# A minibinder against a Streptomyces DUF433 protein

The target was a DUF433 domain-containing protein from Streptomyces. Its site was a patch of loops and adjoining strands and helices, with hydrophobic side chains beside acidic ones.

Target sequence: MIEPPIVVHRPLGRGGRHVTALGQDIGVAYSDRDVIEFLRQSGIDESDAEAMVDGDSPEIAWHGAPAHHYGAA

Starting binder, a helical protein of 73 residues: DPPLTPAGEREQQEILRQFEPLLVRYRALYRAGDGSRAAQAEKKSLFKQLMALLRRAAKRPLIVRAFMRVANQ

Structure prediction before any mutation:
């Protein structure tokens, strides 16, 4: 079974969310902009990455808290 | 949503067959921690290929829904 390629994990206790790409931790995001930049650095062009995050692409799974929310758990 | 047809299942299996070795390589490069330009370029190339395969699979709504179910576990 194919899982979503990008996972934004449950917020950390002091805020921020680990982001994984295909199971590999690519950073801690404190905003949508951080997620977009991580995707760009992984090889997705910036406009596509913006559309994925802003457009709630099913290629991004948001665990444990709503999309676009990075506040402390 | 209707179940996958036999042709749809064959396509899904073909995508998975191409996907698995690329994913193994992608993860191995991450775990090795090699920061060289060559390793970074290969990680980007692999990620692009993996995303293309997933996006091809995602044209099948049943596969996309399976992804979302896994992400919510």
């Amino acid at each position: 079974m194919i899982e979503p390629p990008i996972v934004v994990h449950r917020p950390l206790g002091r805020g921020g969310r680990h982001v994984t790409a295909l199971g590999q931790d690519i950073g801690v995001a404190y905003s949508d902009r951080d997620v977009i930049e991580f995707l760009r650095q992984s090889g997705i062009d910036e406009s596509d990455a913006e559309a994925m995050v802003d457009g709630d692409s099913p290629e991004i799974a948001w665990h444990g808290a709503p999309a676009h929310h990075y506040g402390a758990a | 949503d209707p179940p996958l047809t036999p042709a749809g299942e064959r396509e899904q299996q073909e995508i998975l067959r191409q996907f698995e070795p690329l994913l193994v390589r992608y993860r191995a490069l991450y775990r090795a921690g090699d920061g060289s330009r060559a390793a970074q370029a290969e990680k980007k190339s692999l990620f692009k290929q993996l995303m293309a395969l997933l996006r091809r699979a995602a044209k099948r709504p049943l596969i996309v829904r399976a992804f979302m179910r896994v992400a919510n576990q």

All structures and binding outcomes here were predicted, not measured. Each variant was made from, and compared with, the best design so far, called the template.

## The surface around target Leu22

The first variant paired I15W, at a position without steady target contact, with L50K, at a helix 2 leucine resting on target Leu22. Together they greatly weakened predicted binding, leaving no reliable pose. Burying a charge against leucine was a plausible cause, though the tryptophan may have contributed.

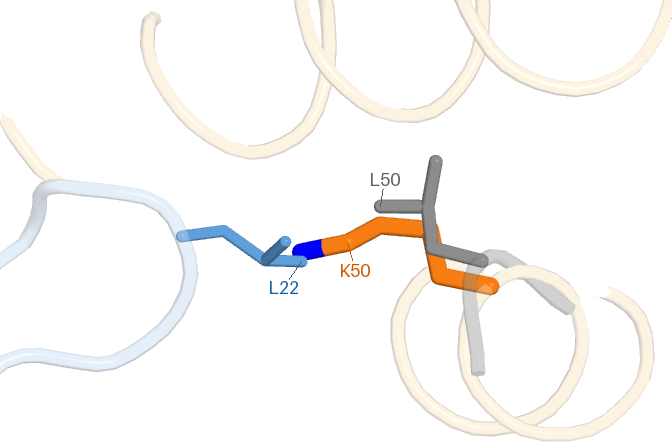
L50K beside target Leu22, overlaid on the template's pose, with the old side chain gray, the new one orange and the target blue. Throughout, dashed lines are the polar contacts of just the one model drawn; the description keeps to bonds found in a majority of the models.

N72R replaced a helix 3 asparagine that had no steady partner. In the model, it appeared to leave binding unaffected. The arginine found no lasting contact either.

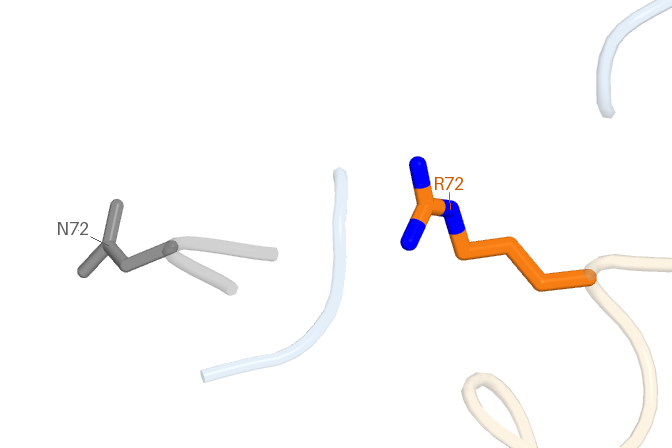
N72R, with the template overlaid on the new pose and no target residue close enough to draw.

L23W, K44H and M68L came together. Binder Leu23 lay against target Leu22, while Lys44 grazed target Gln41, Ser42 and Gly43, and Met68 grazed target Pro4. With these mutations, the binder was predicted to bind far worse. It could not be placed confidently; tryptophan may have crowded target Leu22, but no mutation was isolated.

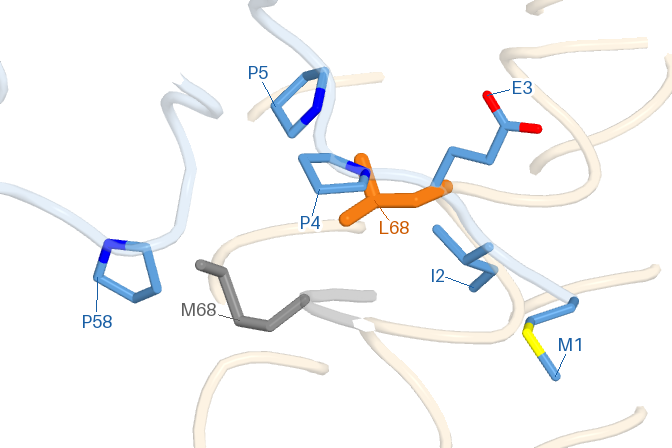
M68L overlaid on the template's pose, near target Glu3, Pro4 and Pro5.

L50N changed only the helix 2 leucine touching target Leu22. In predicted binding, it was a step backward. Asparagine still reached that residue, but binder Arg55 stopped packing against target Glu59. A polar amide was probably a poor match for leucine.

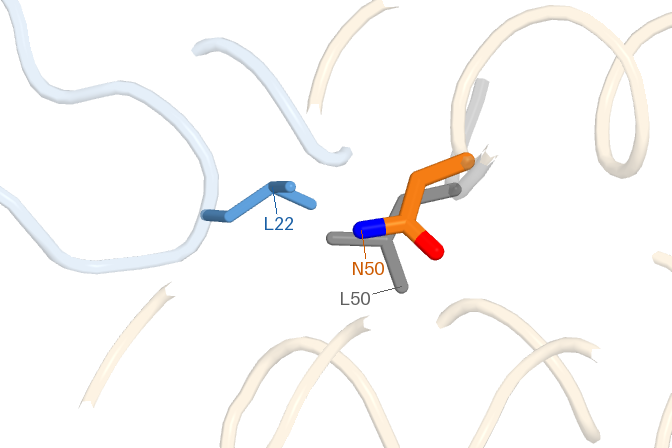
L50N beside target Leu22.

F47Y altered a ring nestled among target Ile6, Ala21, Leu22, Ser42 and Ile44, and A66Y an alanine without steady contact. Carrying both, the binder was expected to bind far worse than the template. No convincing complex emerged. The largely nonpolar pocket may have rejected the hydroxyl, or the bulk at binder position 66 may have disturbed the fold.

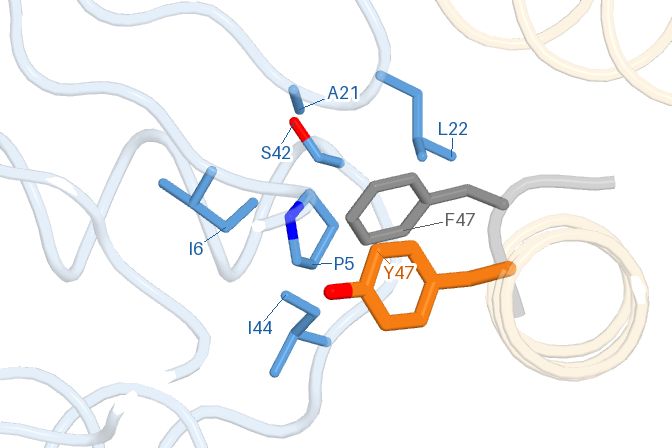
F47Y among target Ile6, Ala21, Leu22, Ser42 and Ile44.

## Target Pro5 and the acidic rim

L23F, L54F and A57G changed, respectively, a leucine on target Leu22, a leucine on target Pro5 and an alanine with no regular partner. According to the model, they decreased binding. Both phenylalanines kept the old contacts, and binder Phe54 and Met51 reached target Glu59. The contacts did not explain the loss, though glycine may have loosened helix 2.

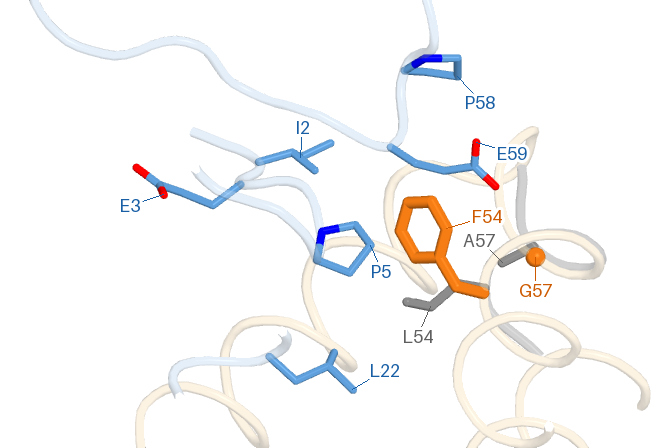
L54F and A57G, with target Pro5, Leu22 and Glu59.

L16M, L50V and R55E replaced the leucines on target Ile2 and Leu22 and the arginine salt-bridged to target Asp48 and Glu59. The set sharply weakened predicted binding, and no dependable pose remained. Repulsion between the new glutamate and those acids seemed the likeliest cause, although it was not tested alone.

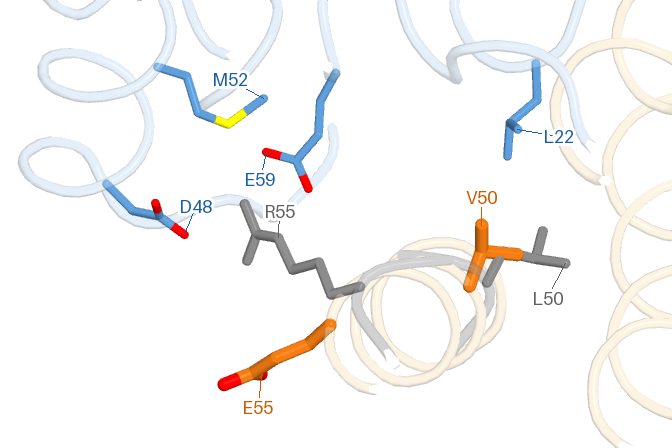
R55E and L50V overlaid on the template's pose, with target Leu22, Asp48, Met52 and Glu59.

L54V shortened a side chain lying on target Pro5. Modelled binding appeared unaffected. Valine still met the proline, suggesting that a smaller group sufficed.

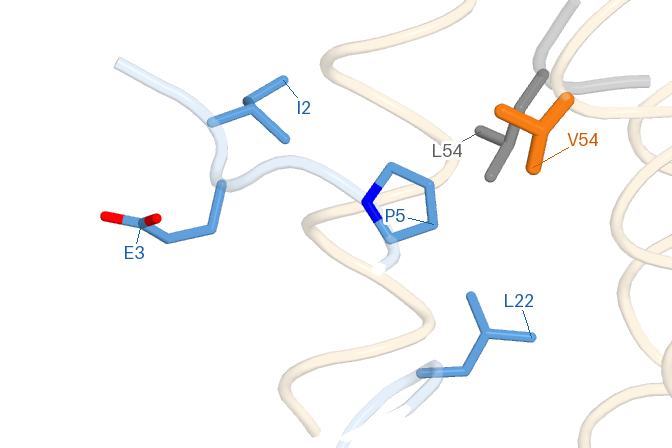
L54V near target Pro5 and Leu22.

## The flanks of target Leu22

R27W replaced a helix 1 arginine that only brushed target Leu22 and Gln24. With this mutation, the binder was predicted to bind much worse, and it had no reliable placement. Such light contacts hardly explained this; perhaps the rigid indole did not fit where a flexible chain had.

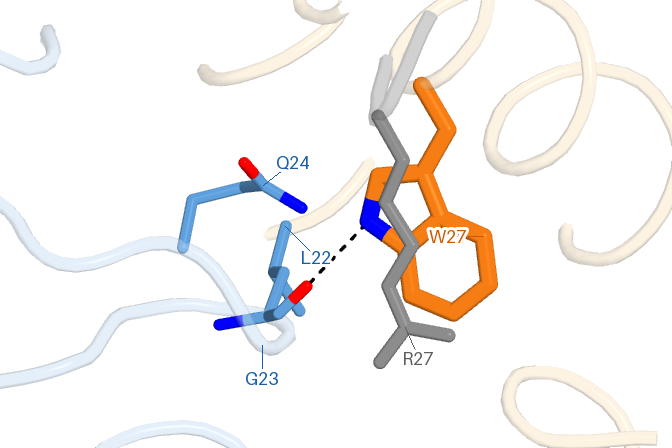
R27W beside target Leu22, Gly23 and Gln24.

F67Y and A71T altered helix 3 residues lacking steady target contact. For predicted binding, the pair was neither a gain nor a loss. Binder Tyr67 now leaned on target Leu22 and Thr71 skimmed it, apparently adding little at an already covered residue.

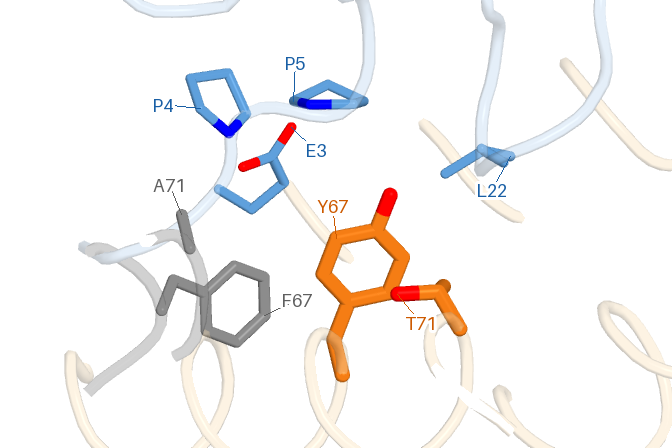
F67Y and A71T near target Pro5 and Leu22, with the template overlaid on the new pose.

## Helix 2 across target Pro5 and Glu59

M51P replaced a methionine resting on target Pro5. Carrying it, the binder was expected to bind far worse. No trustworthy pose was found, probably because proline, lacking a backbone amide hydrogen, disrupted helix 2.

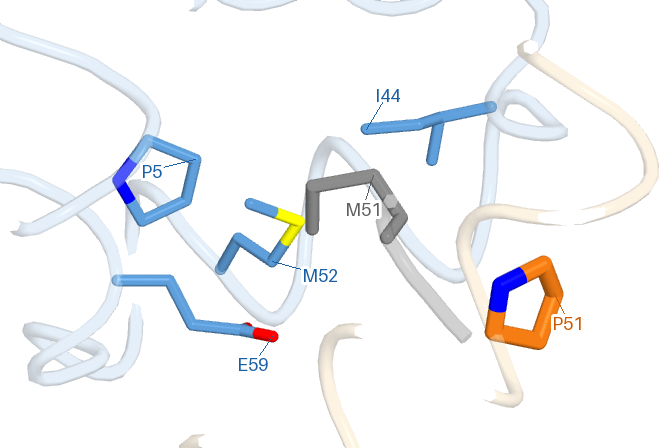
M51P overlaid on the template's pose, near target Pro5, Ile44, Met52 and Glu59.

M51W exchanged the same methionine on target Pro5 for tryptophan. According to the model, binding stayed about the same, so the starting design remained the template. The indole spanned target Pro5, Ile6, Ile44, Met52 and Glu59, but binder Phe47 lost target Ile6, possibly offsetting the gain.

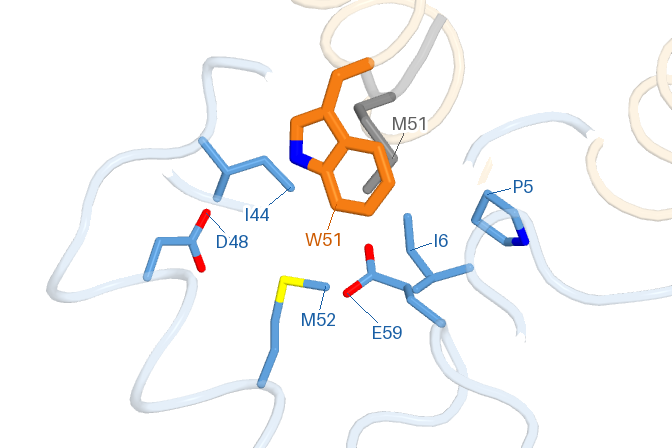
M51W among target Pro5, Ile6, Ile44, Met52 and Glu59.

L23F, K44R and M51W were then combined, at residues that respectively touched target Leu22, grazed target Gln41 to Gly43, and touched target Pro5. They strengthened predicted binding, and this variant became the template. Binder Phe23 kept its partner, and Trp51 spread out as before. Binder Arg44 lay on target Gly43 and hydrogen-bonded to the backbone of target Arg40 and Gln41, despite the former's like charge. Since tryptophan alone had been neutral, the gain presumably needed one or both companions.

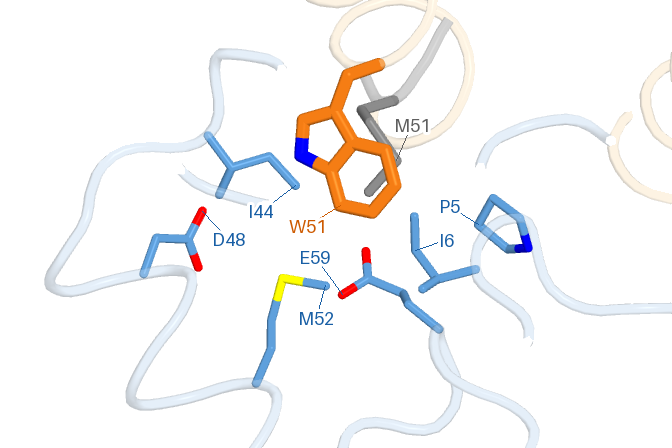
M51W in the triple variant, with target Pro5, Ile6, Ile44, Met52 and Glu59.

L54H replaced the leucine on target Pro5. It appeared to enhance modelled binding and was carried forward. Histidine kept the proline contact and hydrogen-bonded to target Glu59, while binder Tyr26 gained a hydrogen bond to the backbone of target Ala21. A polar ring plausibly suited this boundary between nonpolar and acidic surface.

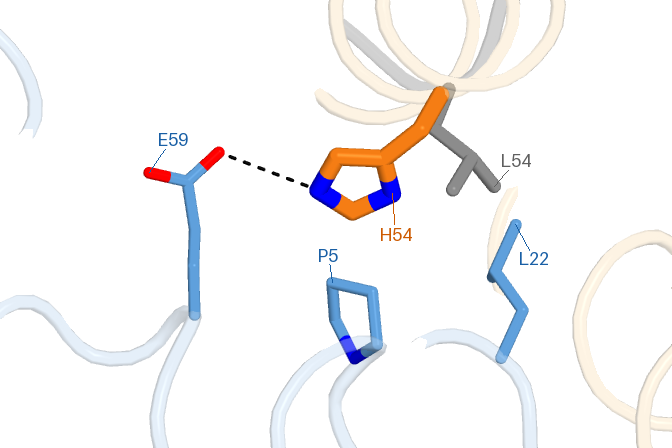
L54H with target Pro5, Leu22 and Glu59.

W51M removed the broadly packed indole, and N72R replaced an asparagine now grazing target Glu3. With both made, the binder was predicted to bind far worse. Binder Met51 reached only target Pro5, and Arg72 had no steady partner. Hydrogen bonds to target Gln41 and Glu59 vanished, although binder Arg44 and Phe47 gained some packing. Losing tryptophan was the likelier cause, as N72R had earlier been harmless.

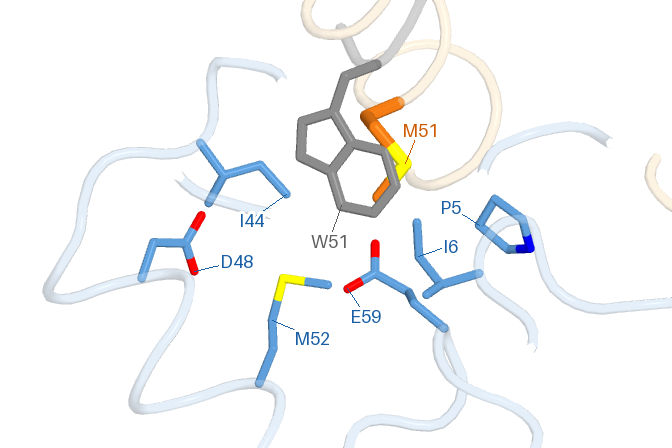
W51M with target Pro5, Ile6, Ile44, Met52 and Glu59.

## Helix 1 and the edges of the site

F23A, Y30N and W51M removed the rings on target Leu22, on target Gln24 and Ile26, and across the patch around target Pro5. In predicted binding, this was a large step backward, with no credible pose. The combined loss of aromatic surface was probably too great.

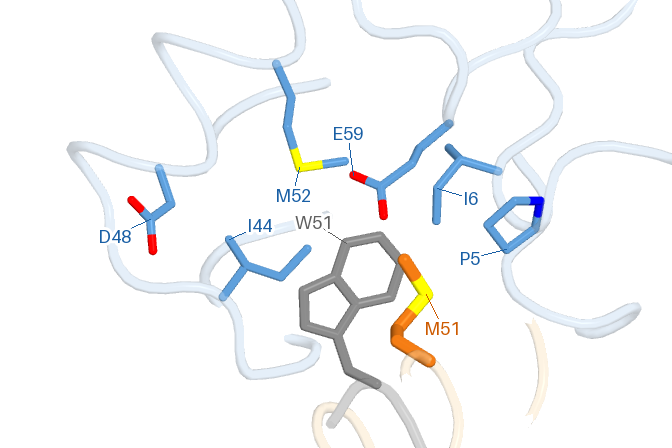
W51M in the triple variant, near target Pro5, Ile6, Ile44, Met52 and Glu59.

F19A trimmed a helix 1 ring without steady target contact, and N72R again replaced the asparagine brushing target Glu3. Carrying both, the binder was predicted to bind far better, and it became the template. Binder Arg72 packed against target Glu3, Val64 against target Ile2, and Met68 against target Leu22. Binder Arg27 lost target Gln24, Phe47 lost target Ala21, and His54 lost its hydrogen bond. Because N72R had not helped before, removing the ring may have let helix 3 settle closer, though F19A was never tested alone.

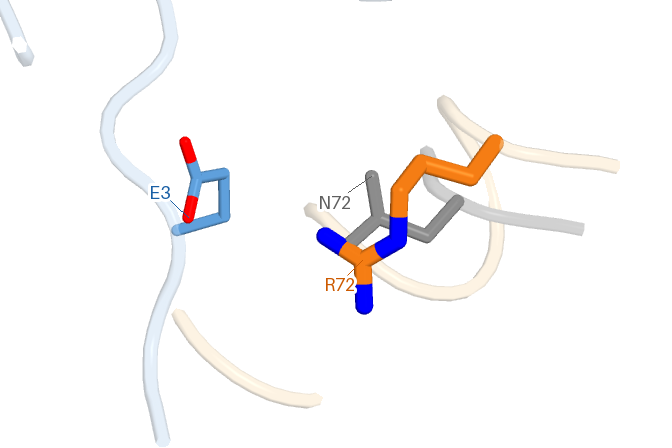
N72R beside target Glu3.

## The whole interface

That variant was the best overall, with predicted binding far above the start. It carried F19A, L23F, K44R, M51W, L54H and N72R.

Final sequence: DPPLTPAGEREQQEILRQAEPLFVRYRALYRAGDGSRAAQAEKRSLFKQLWALHRRAAKRPLIVRAFMRVARQ

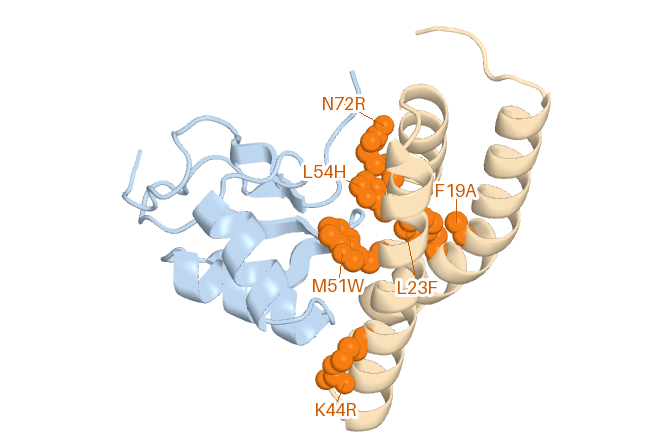
The final complex, with the target pale blue, the binder pale orange and the mutated side chains as orange spheres.

The predictions favored a hydrophobic centre on the binder: Phe23, Phe47 and Leu50 around target Leu22 and, alongside the other mutations, Trp51 across target Pro5, Ile6, Ile44 and Met52. Around it they favored side chains with polar groups: Tyr26 and Tyr30 by target Gln24, Arg44 at the backbone of target Gln41, His54 on target Pro5, and Arg55 bridging target Asp48 and Glu59. A small residue at binder position 19, paired with Arg72, went with added helix 3 contacts at the target's N-terminus.

They disfavored a polar residue at binder position 50, proline at 51 and tryptophan at 27. On the weaker evidence of combined mutations, they also argued against an acid at 55, tyrosine at 47, tryptophan at 23, and stripping aromatic rings from the interface.